# Designing a minibinder for a putative phiE125 gp8 family phage protein

The target is a putative phiE125 gp8 family phage protein from Jannaschia.

Target sequence: MVLRVLETEALADAALPVAQLATHMRLAEGYALVPGQEDRLRLRLRAAIATIERRLGLILIAREVVLTGPGGAARIAVPVGPNAVLVSVEQELGGVTSAITGGVLRLEDTLGPVLELPKAPPETAQLRVILQAGFANWDAVPAELAQAVLAWGEALDLGEDAPKAAERLIAPWRAARIGARV

Starting binder: YRFIEREVKEFEEIAKRLGSGSRDLKRALKNMRFYLDFLENSSGASEKVKELVIKNFEHERSMFIQAVEEILSQ

Predicted starting complex, target first:
Amino acid sequence: MVLRVLETEALADAALPVAQLATHMRLAEGYALVPGQEDRLRLRLRAAIATIERRLGLILIAREVVLTGPGGAARIAVPVGPNAVLVSVEQELGGVTSAITGGVLRLEDTLGPVLELPKAPPETAQLRVILQAGFANWDAVPAELAQAVLAWGEALDLGEDAPKAAERLIAPWRAARIGARV
Amino acid sequence: YRFIEREVKEFEEIAKRLGSGSRDLKRALKNMRFYLDFLENSSGASEKVKELVIKNFEHERSMFIQAVEEILSQ
């Protein structure tokens, strides 16, 4: 059984590396005071981050992730990393929502993170799992991934295709297969 | 802003003649276009904001010229 991502918390404006993209693009000091400039940079960063997160199965900047899937198993694959921390598990059965306690996330060598429940929920239940996942903040993002975000963000701003440099930077992370489940 | 628009068009032609030149060249030109678009559509903006945008445009013009000079020195 595999959970699927239903929803990922929206990134706050403050979490986005606007100044770092501005430096990458060599914008003048005071760039932020130009009307529309920060919104331009945020738009590009949101698109770049979302694209890289999708390609890697990772959450780059820590935030809540909601996953859903059917009951029937006590061990359930979790397609989300890094640093996943369980917040809650609920089941919906017959229109009634109830908490499942005692769940634990474990790392498995061949499957990545696994949610272990004390007992299998009914097969007809719909599970709702809330996790916190991602690197703590932009400064904690591995350098290769951070550079890929900035390169991709600028390429989007220039109307260019996926930059080869960004693809090279993320390739080893795709091969690691952590959180790469759908 | 006809003078600035003409200048950006000339720089666009220079960039075309230099081909797939440096990233610095493309970056500066894109930024100049962004500022020009603001100035052409800024009927409600204060004079102080327009002056700020023009200063940022001038910075990018310098960056464009520097990028051209670097290409031509190779």

All structures here are computer models, and every effect on binding is predicted from them rather than measured.

## The centre of the interface

The first mutant combines N31→Q and N56→H in the binder, and its predicted recognition of the target is improved over the starting design. On helix 2, the longer Q31 keeps the hydrogen bond to target R40 and also reaches target L27. On helix 3, N56 only grazes the target, whereas the H56 ring rests against target A28, G30 and V34. Binder K30 gives up its packing against target D157. Better filling of the interface may explain the gain, though neither substitution can be credited alone. Both carry forward into the baseline, the best design so far.

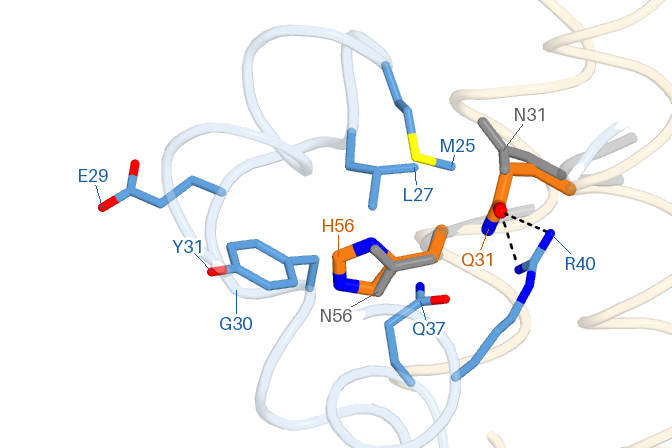
N31→Q and N56→H, with old side chains in gray, new ones in orange, and target residues including L27, G30 and R40 in blue. The close-ups each come from a single predicted structure, whose polar contacts are dashed; a bond that most other predictions lack is treated as absent in the text.

After R27→Y, predicted binding deteriorates sharply. Binder R27, on helix 2, lies against target M25 and R26 and forms a salt bridge with target E154. The tyrosine mutant cannot be placed reliably on the target. This suggests that arginine's reach and charge are valuable despite the like charge of target R26 nearby, and R27 stays.

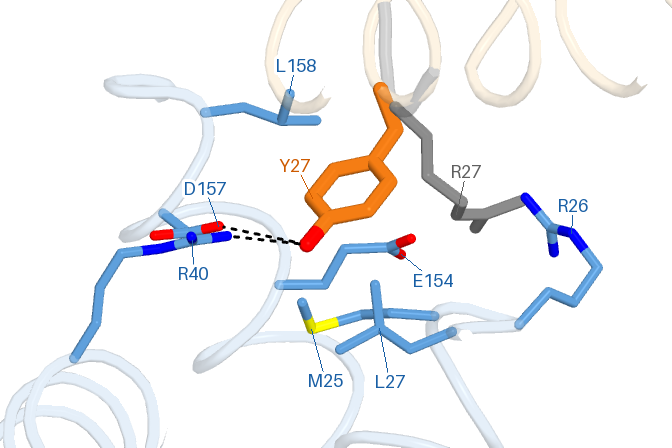
R27→Y beside target M25, R26 and E154.

With F34→Y, the binder is expected to hold the target about as tightly as the baseline does. F34, on helix 2, contacts target Q37 and R40. Tyrosine keeps only the latter, and binder R23 loses a salt bridge to target E154. The hydroxyl brings no evident benefit, so the substitution is not kept.

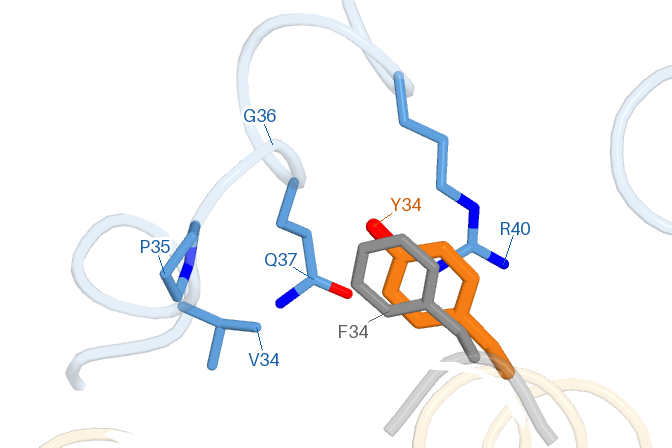
F34→Y beside target Q37 and R40.

H59→W is predicted to be neutral for binding. Either ring at this helix 3 position rests on target A28, but tryptophan drops histidine's hydrogen bond to the backbone of target R26. That bond may be dispensable, or the larger ring may compensate. The baseline is unchanged.

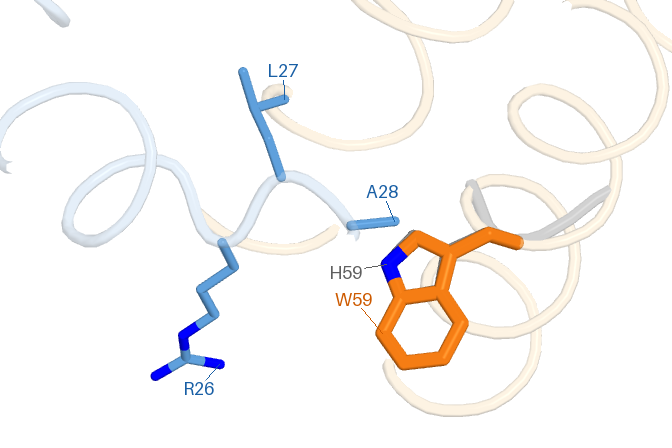
H59→W beside target R26, L27 and A28.

## Around target V34 and R40

In the V53→M mutant, modelled recognition of the target is far poorer than in the baseline. V53, on helix 3, only brushes target V34 and P35, and methionine yields no dependable bound arrangement. Light contact need not mean spare room, and a longer side chain may not fit here. Valine is retained.

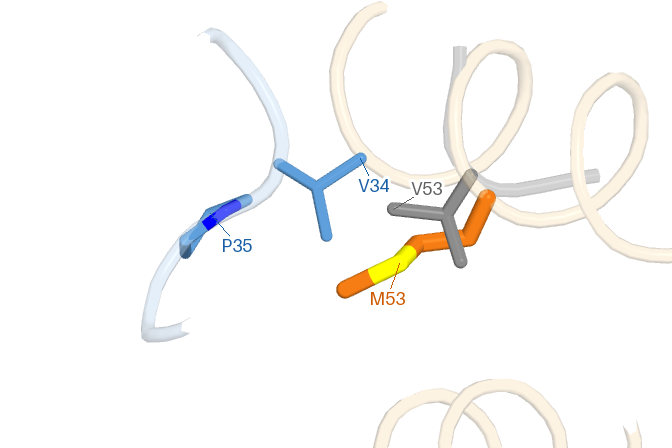
V53→M beside target V34 and P35.

Predicted binding after R27→E with Q31→Y deteriorates greatly. These helix 2 substitutions put a negative charge where arginine paired with target E154, and a bulky ring where glutamine met target L27 and R40. Repulsion and crowding are both plausible, but the complex is too uncertain to show new contacts or divide the blame. Neither is kept.

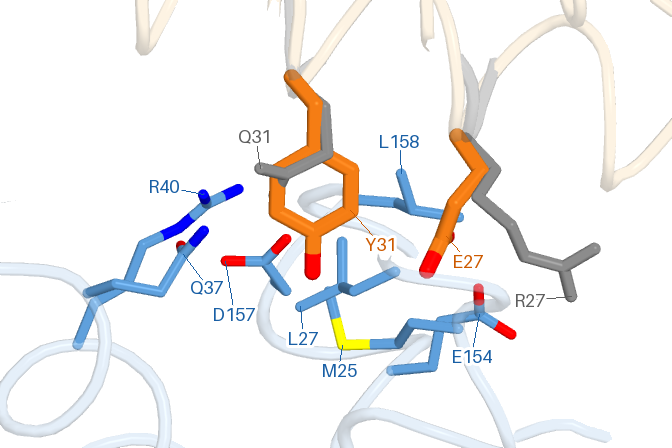
R27→E and Q31→Y laid onto the baseline's bound position, near target L27, R40 and E154.

After F34→W and D37→E, the binder is predicted to grip the target more tightly than the baseline does. Tryptophan preserves phenylalanine's contacts with target Q37 and R40 and spreads onto target V34 and G36. Binder Q31 gains a hydrogen bond to target D157, while binder R23 loses its bridge to target E154. Position 37, also on helix 2, makes no lasting contact with either side chain. The broader ring is thus the likelier cause, although it is not tested alone. Both substitutions join the baseline.

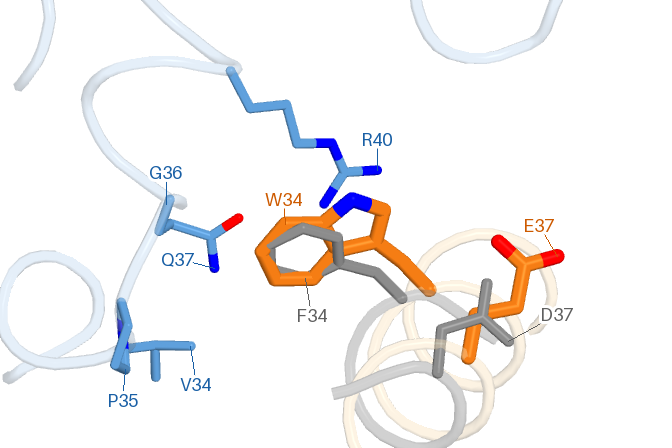
F34→W and D37→E, with target V34, G36, Q37 and R40.

The pair K30→L and V53→I is a heavy loser for predicted binding. On helix 2, leucine still touches target L158 but cannot make lysine's hydrogen bond to the backbone of target D157. Isoleucine presses on target V34, which valine only skims. Binder Q31 switches a hydrogen bond from target D157 to Q37, and binder R23 trades contact with target L158 for a bridge to E154. Lost polar anchoring or extra bulk at position 53 could be responsible, and both substitutions are dropped.

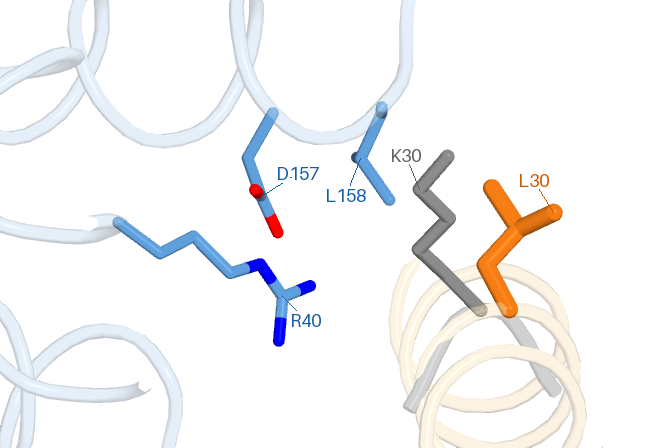
K30→L beside target R40, D157 and L158.

## Helix 3 against the target's loops

In the E60→H mutant, computed recognition of the target is improved over the baseline. Glutamate scarcely reaches target R26 and L27, whereas histidine settles against L27, and a ring probably suits that nonpolar side chain better than a carboxylate does. Binder F38 and V53 also gain contact with target V34, as does binder K30 with target D157. These gains apparently outweigh losing binder D24's salt bridge to target R26 and binder H56's contact with target V34. H60 is carried forward.

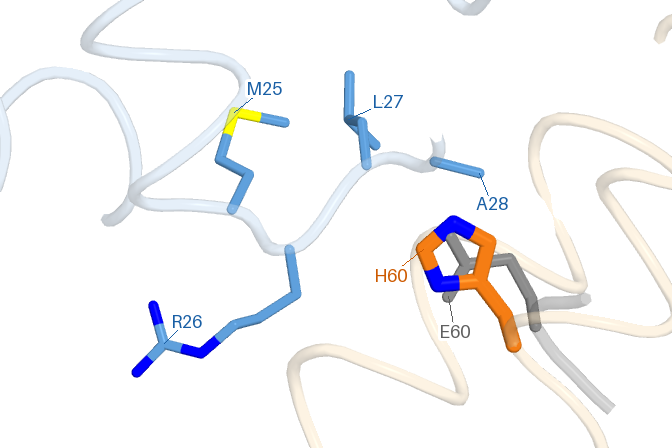
E60→H beside target R26 and L27.

With V53→W, predicted binding deteriorates severely. Valine now touches target V34, and tryptophan adds target P35. Binder H56 regains target V34, but binder W34 loses target G36 and binder F38 loses target V34. The large ring may disturb how helix 2 sits, which would fit the poor results of the other mutants that enlarge position 53. V53 stays.

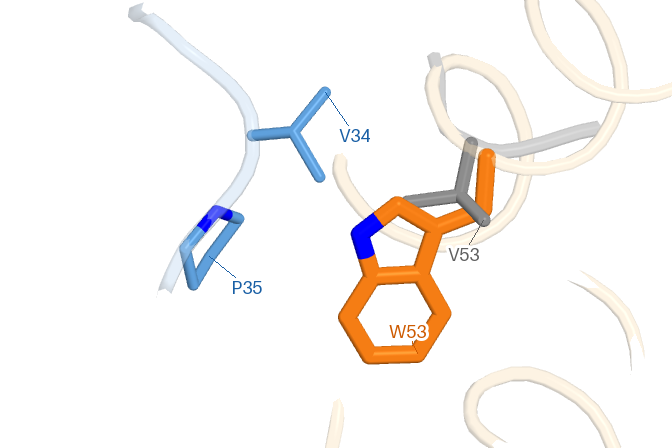
V53→W beside target V34 and P35.

## The target's acidic patch

After G21→D and R23→L, the modelled binder holds on about as tightly as the baseline. Position 21 lies in a loop and has no stable target contact either way. On helix 2, R23 lies against target L158 and bridges to target E160, while leucine only grazes target E154 and L158. Binder Q31 loses its bond to target D157, but binder K26 packs more closely with target E160, perhaps compensating. Neither substitution is adopted.

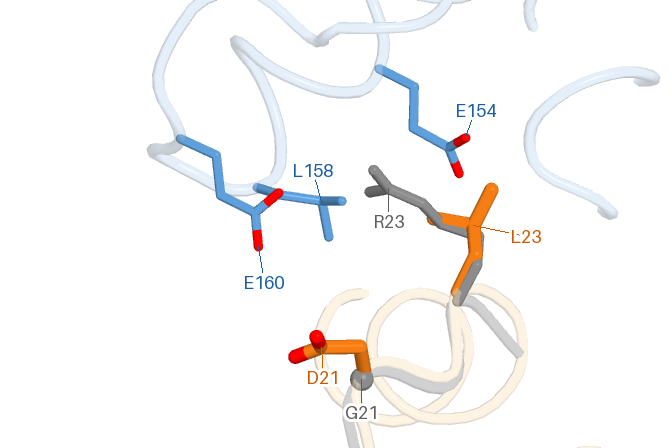
G21→D and R23→L, with target E154, L158 and E160.

K26→D with R27→K comes out as a loser for predicted binding. Aspartate replaces a salt bridge from helix 2 to target E160 with a like-charge approach. Lysine preserves the bridge to target E154 but lacks arginine's contacts with target M25 and R26 and its hydrogen bond to the backbone of target H24. Either change could account for the decline, and the baseline stands.

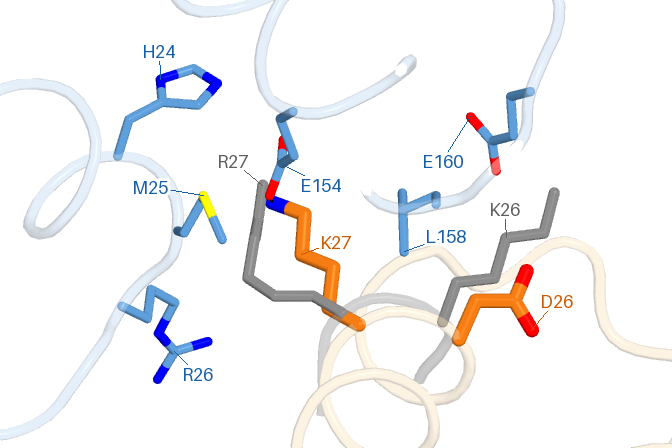
K26→D and R27→K near target H24, M25, E154 and E160.

## Along the target from M25 to R40

In the mutant carrying V49→I and H59→I, predicted recognition is about equal to the baseline's. Both helix 3 sites keep their packing partners, target P35 and A28 respectively. Isoleucine cannot make H59's hydrogen bond to the backbone of target R26, again suggesting that the bond is optional. Binder Q31's bond to target D157 and binder M63's contact with target R26 also go. The pair is not kept.

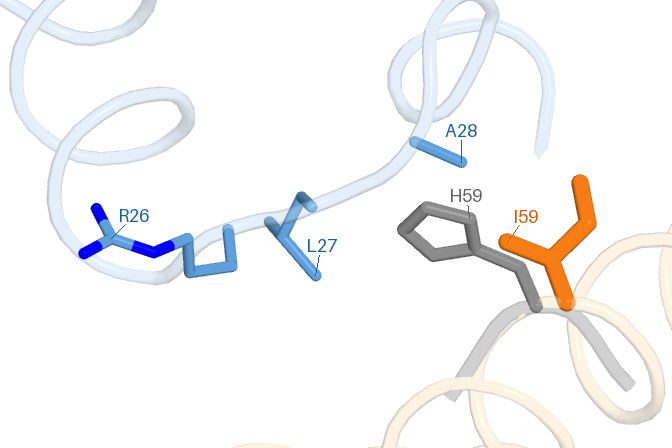
H59→I beside target R26, L27 and A28.

Computed binding after R23→L and H56→L remains comparable. L23 gives up the bridge to target E160, and L56 only skims the loop where histidine rests on target A28 and G30. Binder K26 and R27 gain packing with target E160 and E154 respectively, but other helix 2 contacts are lost, so the contacts do not readily explain the tolerance. The baseline is retained.

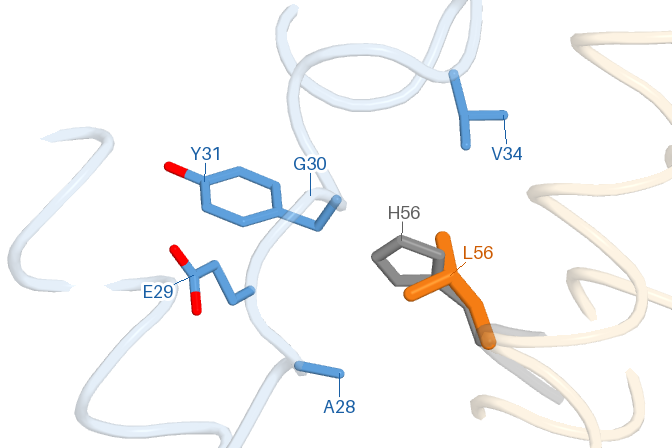
H56→L beside target A28, G30 and V34.

With V49→I alone, the binder is expected to hold the target about as firmly as the baseline does. Both side chains sit against target P35, and the extra carbon finds no new partner. Valine stays.

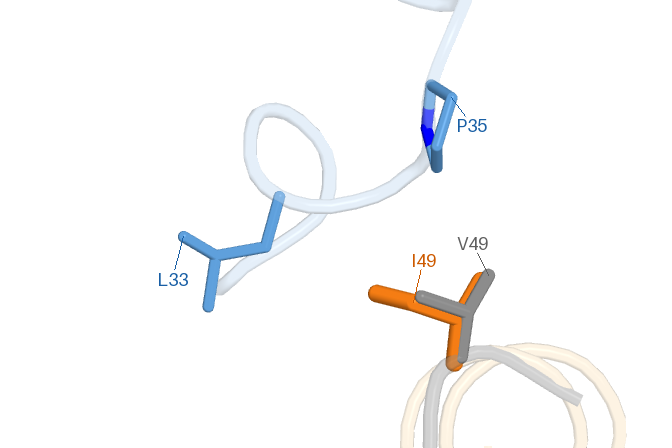
V49→I beside target L33 and P35.

Q31→Y alone is predicted to lose by a wide margin. Tyrosine keeps glutamine's contact with target L27 and its hydrogen bonds to target R40 and D157, and even adds target M25. However, binder K30 loses its hold on target D157, including the backbone hydrogen bond, and binder W34 leaves target G36. The ring seems to fit at its neighbours' expense, and Q31 is retained.

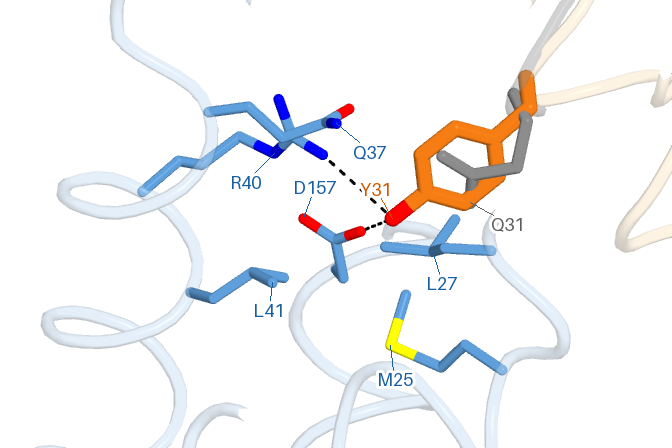
Q31→Y among target M25, L27, R40 and D157.

## The whole interface

The best design overall carries N31→Q, F34→W, D37→E, N56→H and E60→H. It is predicted to bind far better than the starting design, and its interface is modelled with confidence.

Final binder: YRFIEREVKEFEEIAKRLGSGSRDLKRALKQMRWYLEFLENSSGASEKVKELVIKHFEHHRSMFIQAVEEILSQ

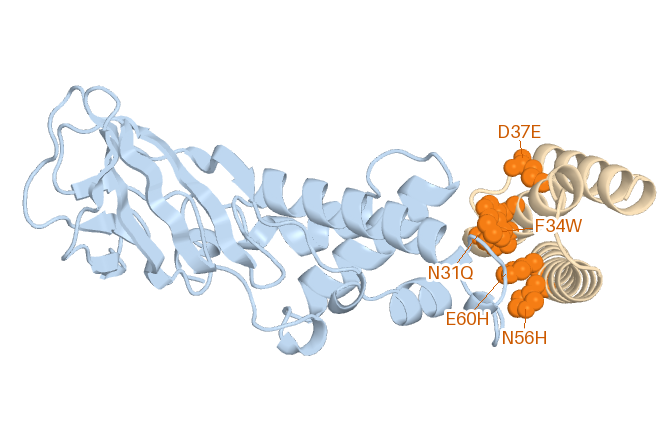
The final complex, with the target pale blue, the binder pale orange, and side chains that differ from the start as orange spheres.

On binder helix 2, the predictions favor positive side chains facing the target's acidic patch: K26 at E160, K30 at D157, and especially R27 at E154. They also favor a slender, polar Q31 between target R40 and D157, and a broad aromatic W34 across target V34, G36, Q37 and R40, supported by binder Y35 and F38.

On helix 3, they favor nonpolar V49, L52 and a small V53 around target L33 to P35, with the H60 ring on target L27. Binder positions 23, 49, 56 and 59 tolerate the alternatives tried.

The predictions argue against enlarging binder position 53 or placing tyrosine at 27 or 31. Acidic residues at 26 or 27, lysine at 27 and leucine at 30 also look risky, though that evidence comes only from paired substitutions.